Q: The target is a universal stress protein from Paracoccaceae.

Target sequence: MYRNILVPVDLTHEEVANRILTLAKRLSASGARVTVIHVLPDIPSYVDTYVPHDVREARAKEQREILERMVAAAGLKADVRIAYGPPHNRILDVLDEVAPDLVIIGSHRPGLSDYFLGSTAARVVRHAQCSVLVDR

Starting minibinder: GRLSDEKVEKLKRQAAEIAKVMIKAAAGDRPIKSIVMNISVNDKGEYSVEVFVKAASSDRSLYIYLPLVFDEDARLLNNPLN

Predicted structure:
Amino acid sequence: MYRNILVPVDLTHEEVANRILTLAKRLSASGARVTVIHVLPDIPSYVDTYVPHDVREARAKEQREILERMVAAAGLKADVRIAYGPPHNRILDVLDEVAPDLVIIGSHRPGLSDYFLGSTAARVVRHAQCSVLVDR
Amino acid sequence: GRLSDEKVEKLKRQAAEIAKVMIKAAAGDRPIKSIVMNISVNDKGEYSVEVFVKAASSDRSLYIYLPLVFDEDARLLNNPLN
């Protein structure tokens, strides 16, 4: 049973997200710390106009509320985080901060034949000296 | 520590049992398709056993990476099952 679990989710694929949240509940020890993160893409690079700060905050608040409901439905008590930027970087930032003993990653691409697991999972395995679980 | 054939087999058996328990906890009775292990000795003389497990049914796969560390007497130092 794990005591400090990091769960990067992709809210654009809620079924996969629900599966990995259920795994996090199943694999967590009593009193485990669970951190759940969803990373939103940055402002589109093709736009000359900067997106106002309050629009970004409103979008993050909306996504946080959705993720909090999913976490509660899985029976988890978790630190829910929304970040903006490149997903690999933001996930590794949180990994370095919380130093988990387990990372649970979902894959949603049908017919994915990539080596082990996509670039995020490979980066996490090489970077983190902890267990990694990849659900496809 | 030194990697005798007897030591390697002891490490493999313990790592396989841990991996089977982890798969049962994560995926129930989903069939194990492969278990691959990389065994080495670190700078402290401890045995590093990296376990890669694939469990799969027809439409879903679960991959587990377990970085296990054993002391020179082959006792597990970082048991994920605690």

All structures and binding effects here are computed, not measured.

What happens on changing the binder's tyrosine 63 to phenylalanine and proline 67 to lysine?

A: The mutant is predicted to bind far worse, with no reliable placement on the target. Both positions lie on the binder's third strand, where Tyr63 rests against target Leu117, Val134 and Arg136, and Pro67 against target Cys130 and Ser131. The lost hydroxyl and the added charge cannot be judged separately.

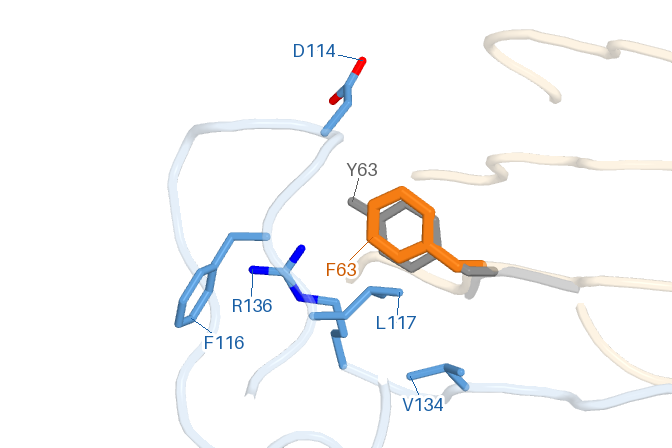
Tyrosine 63 to phenylalanine near target Leu117, Val134 and Arg136, with the old side chain gray, the new orange and target residues blue. Each close-up shows one of several predicted models, with close polar atoms joined by dashes; some don't hold up in repeat predictions, and the text doesn't count them.

Q: And leucine 66 to phenylalanine with proline 67 to arginine?

A: This is expected to reduce affinity greatly, and no dependable pose emerges. Binder Leu66 only grazes target Tyr2 and Ser131. A long, positive side chain may be a poor replacement for compact Pro67, though the larger ring at 66 could also contribute.

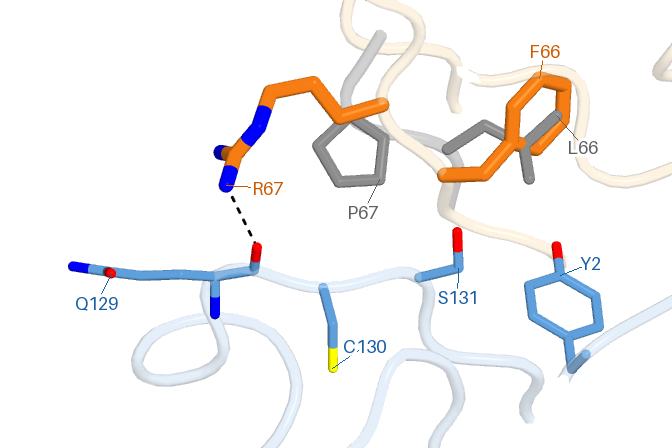
Leucine 66 to phenylalanine and proline 67 to arginine, with target Tyr2, Cys130 and Ser131.

Q: What about leucine 62 to aspartate and tyrosine 65 to lysine?

A: The pair is computed to be highly unfavorable, leaving the binding mode uncertain. Binder Leu62 lies against target Leu133 and Asp135, and Tyr65 against target Val125 and Val132. Charges probably suit these largely nonpolar patches poorly, and aspartate might also repel target Asp135.

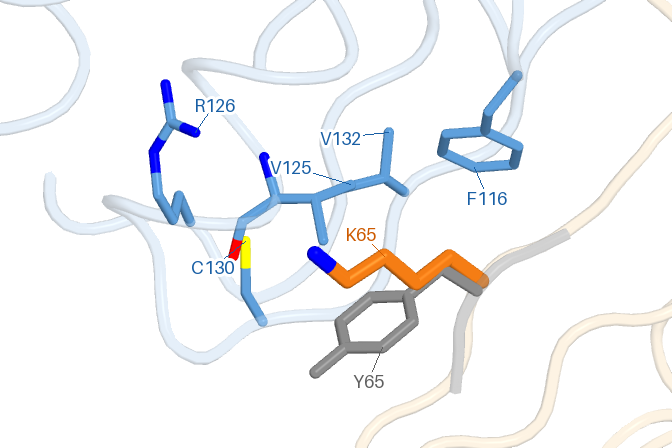
Tyrosine 65 to lysine, overlaid on the earlier pose, with target Val125 and Val132.

Q: How does alanine 27 to leucine with tyrosine 65 to phenylalanine fare?

A: It scores far below the starting design, without a credible pose. Ala27, on the binder's first helix, only brushes target Arg26. Leucine may crowd that spot, or the hydroxyl of binder Tyr65 may matter; the contacts do not decide it.

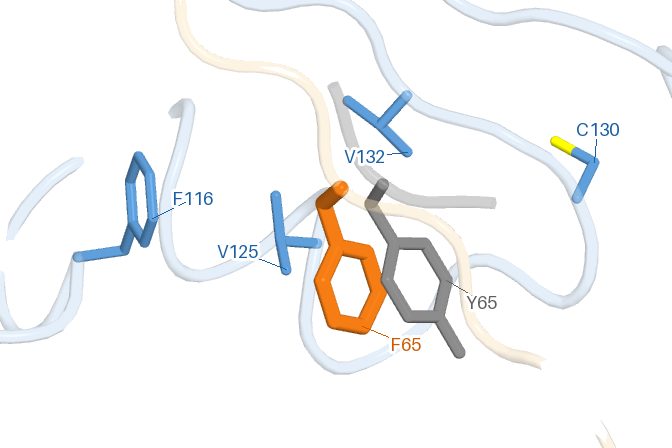
Tyrosine 65 to phenylalanine, with target Phe116, Val125, Cys130 and Val132.

Q: What of isoleucine 64 to valine and leucine 81 to glutamine?

A: They are predicted to be tolerated, with little change, and are not kept. The smaller valine loosens the strand's contact with target Leu133. Loop residue 81 skims target Met1 either way, while binder Pro80 loses its backbone hydrogen bond to that methionine.

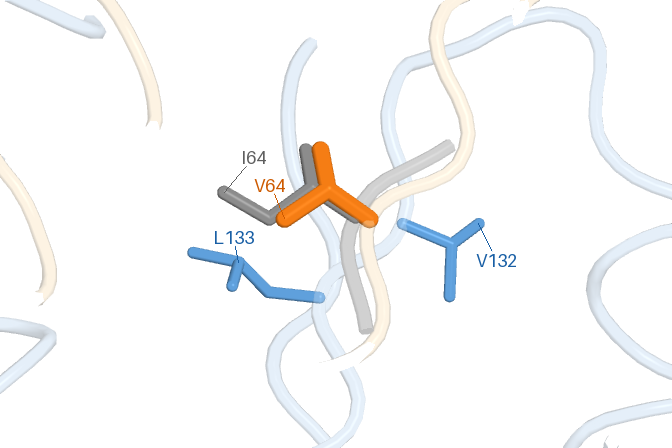
Isoleucine 64 to valine, with target Val132 and Leu133.

Q: Suppose we change alanine 25 to isoleucine, aspartate 59 to lysine and leucine 81 to phenylalanine?

A: This mutant is predicted to bind better and becomes the best design so far, carrying all three forward. On the first helix, isoleucine fits against target Arg26 and Leu27, which alanine hardly reaches. Loop residues 59 and 81 stay marginal, and binder Lys54 gains a salt bridge to target Asp114. The extra nonpolar contact plausibly helps, but no substitution is isolated.

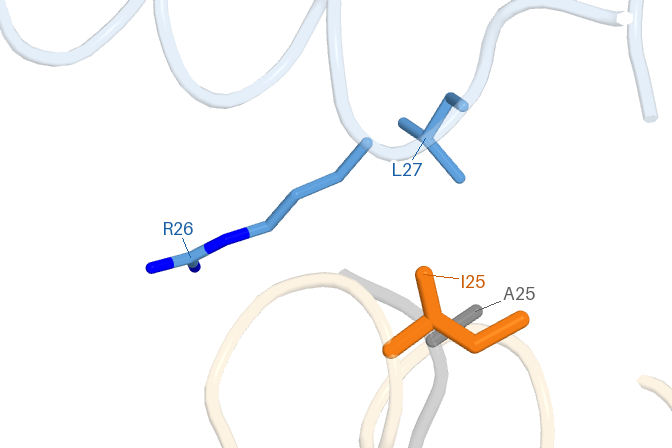
Alanine 25 to isoleucine, with target Arg26 and Leu27.

Q: What about tyrosine 63 to methionine with isoleucine 64 to leucine?

A: The mutant scores level with the best design so far, which stands. Methionine keeps the backbone hydrogen bond to target Val134 but gives up tyrosine's packing and its hydrogen bonds to target Asp114 and Arg136. Leucine sits more closely against target Leu133, perhaps compensating.

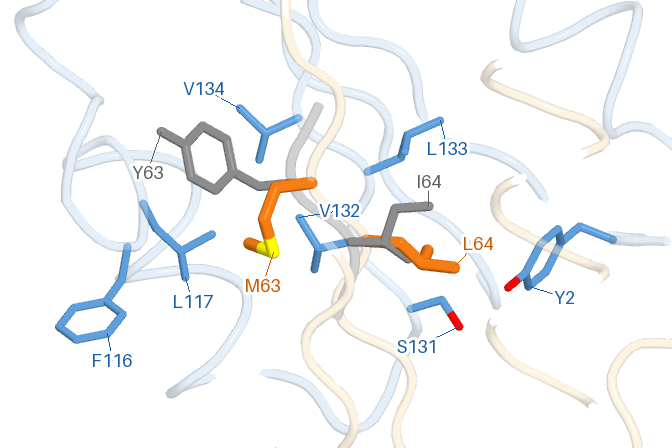
Tyrosine 63 to methionine and isoleucine 64 to leucine, with target Leu117, Leu133 and Val134.

Q: And arginine 60 to lysine with leucine 66 to methionine?

A: These are predicted to be severely damaging. Binder Arg60, early in the third strand, leans on target Arg19 despite their like charges; lysine leaves it and only grazes target Arg136. Residue 66 stays peripheral. Such small contact changes do not readily explain the drop.

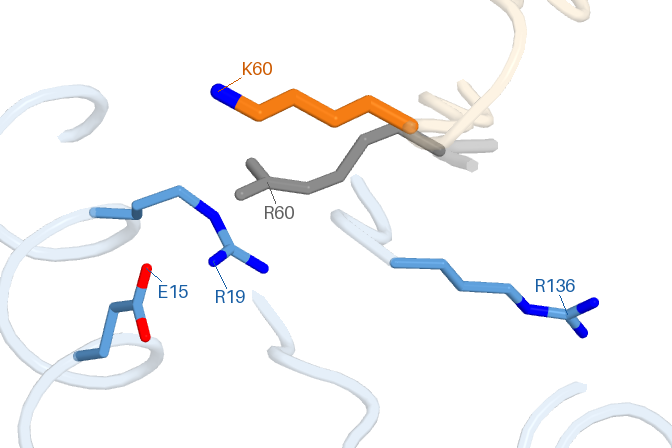
Arginine 60 to lysine, with target Glu15, Arg19 and Arg136.

Q: What comes of serine 61 to aspartate, proline 67 to leucine and asparagine 82 to leucine?

A: Together they are expected to reduce affinity sharply. Aspartate keeps the backbone bond to target Arg136 and adds a salt bridge, while Leu67 reaches target Gln129 and hydrogen bonds to target Ser131. However, the binder's tail lets go of target Arg3, its first helix loses contact with target Arg26, and its Lys54 bridge breaks. The local gains may come at the expense of the wider fit.

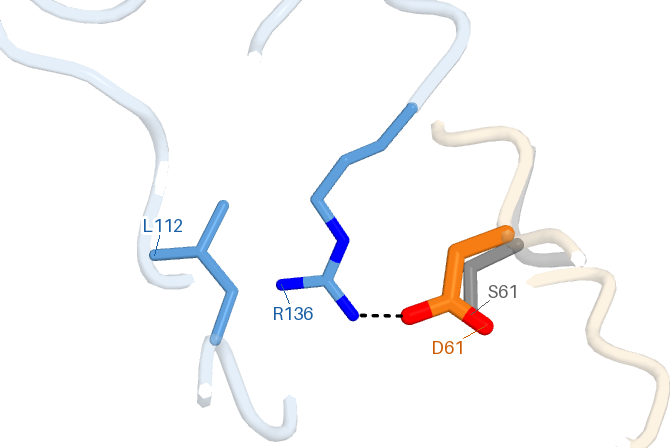
Serine 61 to aspartate, with target Leu112 and Arg136.

Q: How about arginine 30 to tyrosine and lysine 59 to arginine?

A: The mutant is predicted to bind worse. Tyrosine loses the binder loop's faint contact with target Asp135, and residue 59 still only skims target Arg136. Binder Ile25 and Ala26 lose their hold on target Arg26, which may explain the cost.

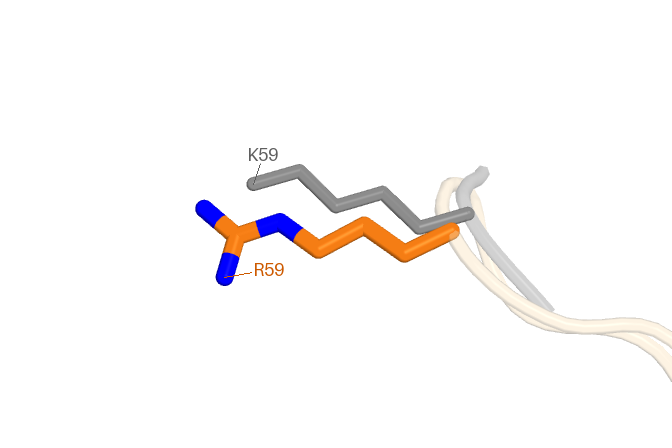
Lysine 59 to arginine, with no target residue close enough to draw.

Q: And arginine 60 to glutamine with proline 80 to methionine?

A: This scores far below the best design so far. Glutamine removes the like charge beside target Arg19 but also most of that contact, and binder Tyr63 loses its hydrogen bond to target Arg136. Methionine preserves proline's contacts with target Met1 and Tyr2, although it may leave the loop more flexible.

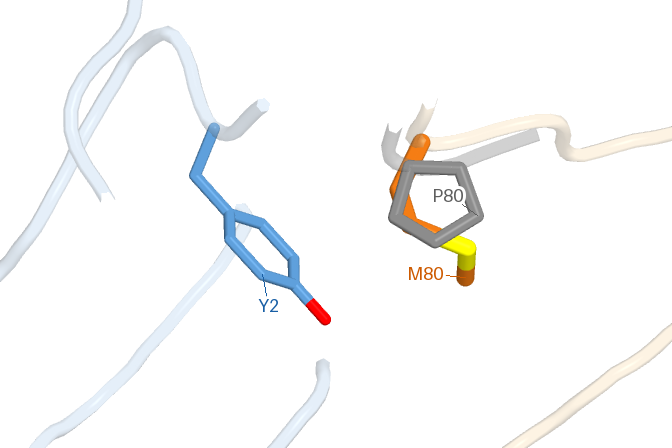
Proline 80 to methionine, with target Tyr2.

Q: What about proline 67 to phenylalanine and asparagine 82 to glutamine?

A: The pair is computed to be roughly neutral and is not kept. Phe67 meets target Gln129 and Cys130 and forms a backbone hydrogen bond with target Ser131. Gln82 releases target Arg3, and the binder's bonds to target Arg26 and Asp114 disappear. Proline is apparently not indispensable at 67.

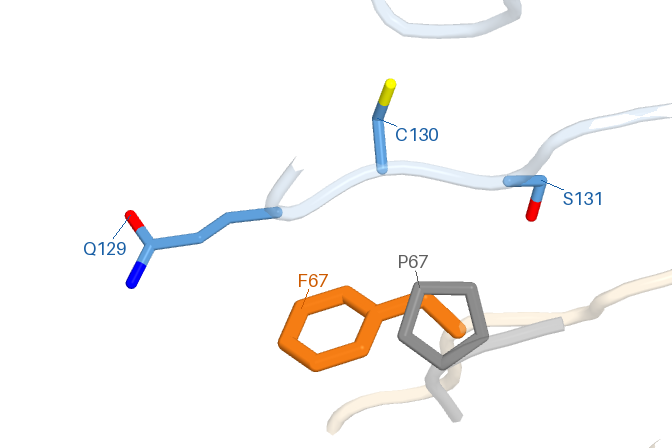
Proline 67 to phenylalanine, with target Gln129, Cys130 and Ser131.

Q: What happens with serine 57 to glutamate and phenylalanine 81 to leucine?

A: They are expected to enhance affinity, and both enter the best design so far. The restored leucine makes a backbone hydrogen bond to target Met1, which phenylalanine only brushes. Residue 57, on the second strand, has no lasting target contact in either form, so the contacts cannot explain any part it plays.

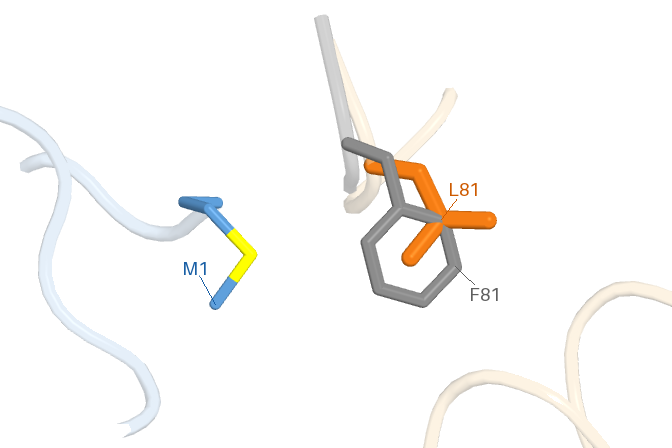
Phenylalanine 81 to leucine, with target Met1.

Q: And alanine 26 to glutamate, isoleucine 64 to methionine and leucine 66 to serine?

A: The combination is computed to be strongly unfavorable, with no trustworthy pose. Binder Ala26 makes a backbone hydrogen bond to target Arg26, and Ile64 rests on target Leu133. Glutamate may be too large or polar for that helix position, and serine may weaken the strand, but neither is tested alone.

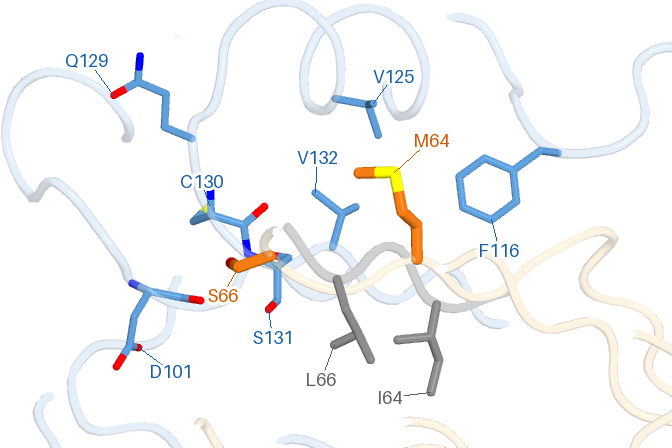
Isoleucine 64 to methionine and leucine 66 to serine, overlaid on the earlier pose, with target Cys130, Ser131 and Val132.

Q: How do lysine 59 to alanine, arginine 60 to glycine and asparagine 82 to alanine fare?

A: The mutant is predicted to bind much worse. Glycine forfeits arginine's contact with target Arg19 and its salt bridge, in this design, to target Asp135; glycine also tends to destabilize strands. Ala59 drops a faint contact with target Arg136, while Ala82 gains a backbone bond to target Met1.

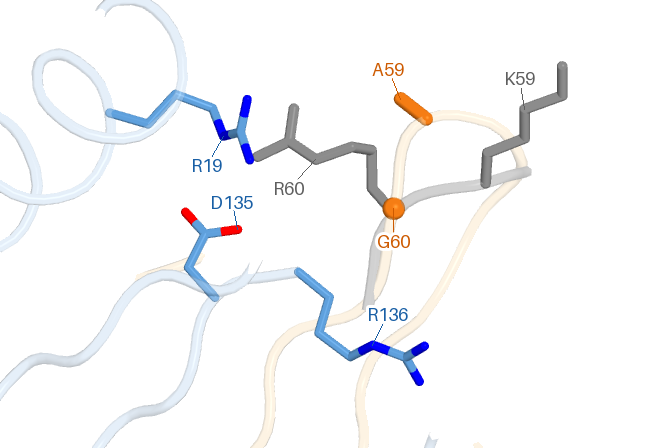
Arginine 60 to glycine and lysine 59 to alanine, with target Arg19, Asp135 and Arg136.

Q: What of lysine 54 to tyrosine with proline 67 to leucine?

A: This is predicted to be very damaging. Residue 54 has no stable target contact here, before or after. Leu67 again engages target Gln129, Cys130 and Ser131, but the binder shifts, and its Ile25 and Ala26 part from target Arg26. Phe67 makes similar contacts and is predicted to be tolerated, so these alone do not explain the result.

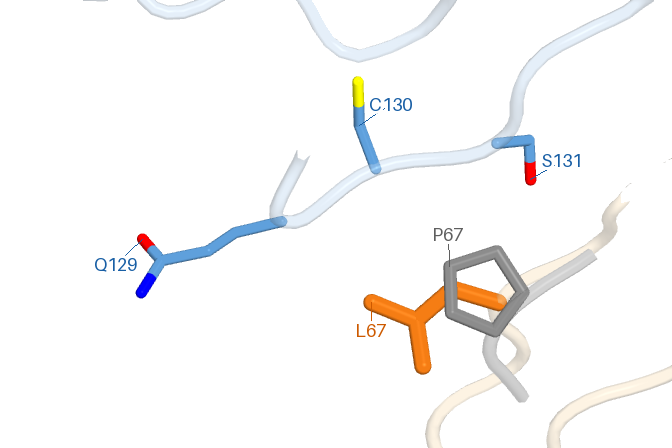
Proline 67 to leucine, with target Gln129, Cys130 and Ser131.

Q: And tyrosine 63 to isoleucine with isoleucine 64 to phenylalanine?

A: These are predicted to be advantageous, and both join the best design so far. Phe64 spans target Tyr2, Leu27, Leu102 and Leu133, where isoleucine meets only Leu133, suggesting that the ring fills a hydrophobic pocket. Ile63 trades tyrosine's broader packing for target Leu117 and keeps the backbone bond to target Val134. Binder Leu81 loses its bond to target Met1. Credit belongs to the pair.

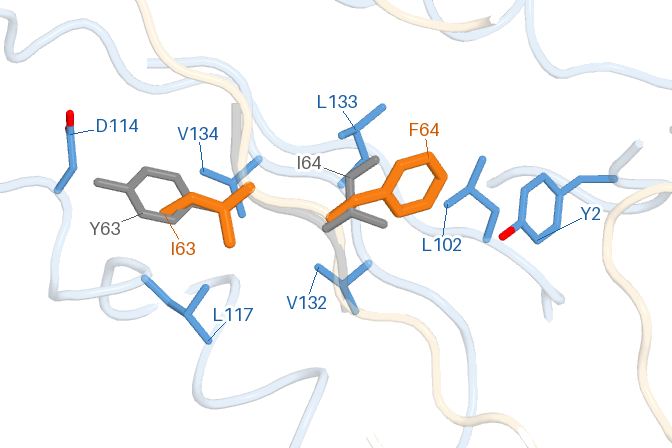
Tyrosine 63 to isoleucine and isoleucine 64 to phenylalanine, with target Tyr2, Leu102, Leu117 and Leu133.

Q: What about phenylalanine 52 to alanine and arginine 60 to histidine?

A: Predicted affinity is about unchanged, and neither is kept. Alanine gives up the second strand's contact with target Leu117, and histidine only grazes target Arg19. Binder Leu62 and Tyr65 gain contacts with target Leu23 and Val134, respectively, possibly offsetting this.

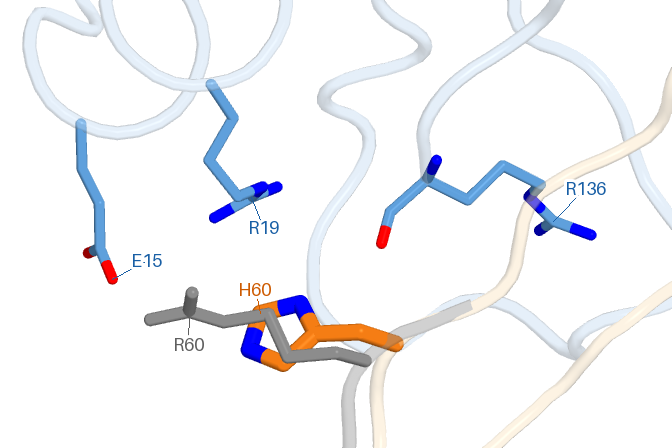
Arginine 60 to histidine, with target Glu15, Arg19 and Arg136.

Q: And arginine 60 to tyrosine with proline 80 to glycine?

A: The mutant scores below the best design so far. Tyrosine skims target Arg19 much as histidine does. Glycine loses proline's backbone bond to target Met1 and most contact with target Tyr2, and binder Ile25 also leaves Met1. A looser loop may outweigh the packing gained elsewhere.

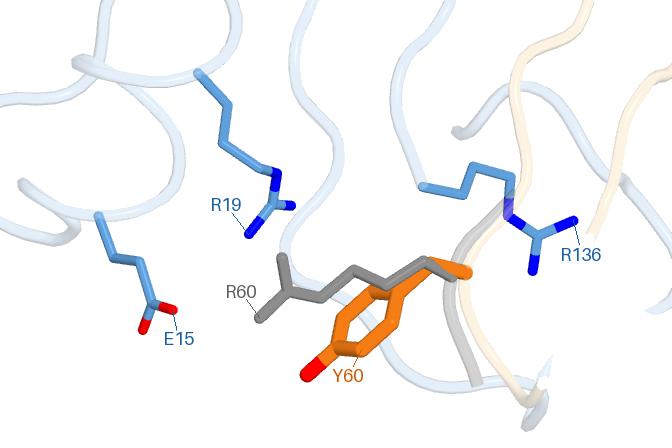
Arginine 60 to tyrosine, with target Glu15, Arg19 and Arg136.

Q: Which design is best overall?

A: The one carrying alanine 25 to isoleucine, serine 57 to glutamate, aspartate 59 to lysine, tyrosine 63 to isoleucine and isoleucine 64 to phenylalanine. It is predicted to bind far better than the start, with a confidently modelled interface.

Final sequence: GRLSDEKVEKLKRQAAEIAKVMIKIAAGDRPIKSIVMNISVNDKGEYSVEVFVKAAESKRSLIFYLPLVFDEDARLLNNPLN

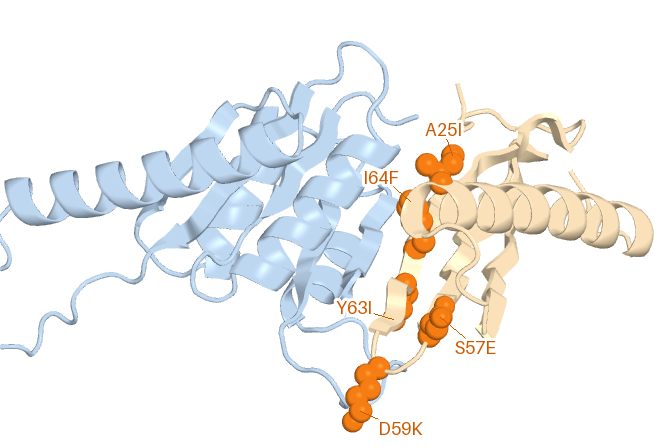
The final complex, target pale blue and binder pale orange, with side chains that differ from the start as orange spheres.

Q: What does this target want from a binder?

A: The predictions favor a strand whose residues 61, 63 and 65 pair through the backbone with target Arg136, Val134 and Val132. Its side chains should be mostly hydrophobic: leucine at 62, isoleucine at 63 together with phenylalanine at 64 for the pocket around target Leu133, and tyrosine at 65 for target Val125 and Val132.

Around that strand, they favor isoleucine at 25 against target Leu27, a small residue at 26 beside target Arg26, and proline at 80 against target Met1 and Tyr2. Arginine suits 60 and proline 67, with histidine and phenylalanine the only respective replacements in mutants predicted to be tolerated.

They disfavor mutants with charges at 62, 65 or 67, replacements for Tyr65 or Leu66, glycine at 60 or 80, or leucine at 67. Since substitutions always come in combination, these warnings are inferences rather than verdicts on single residues.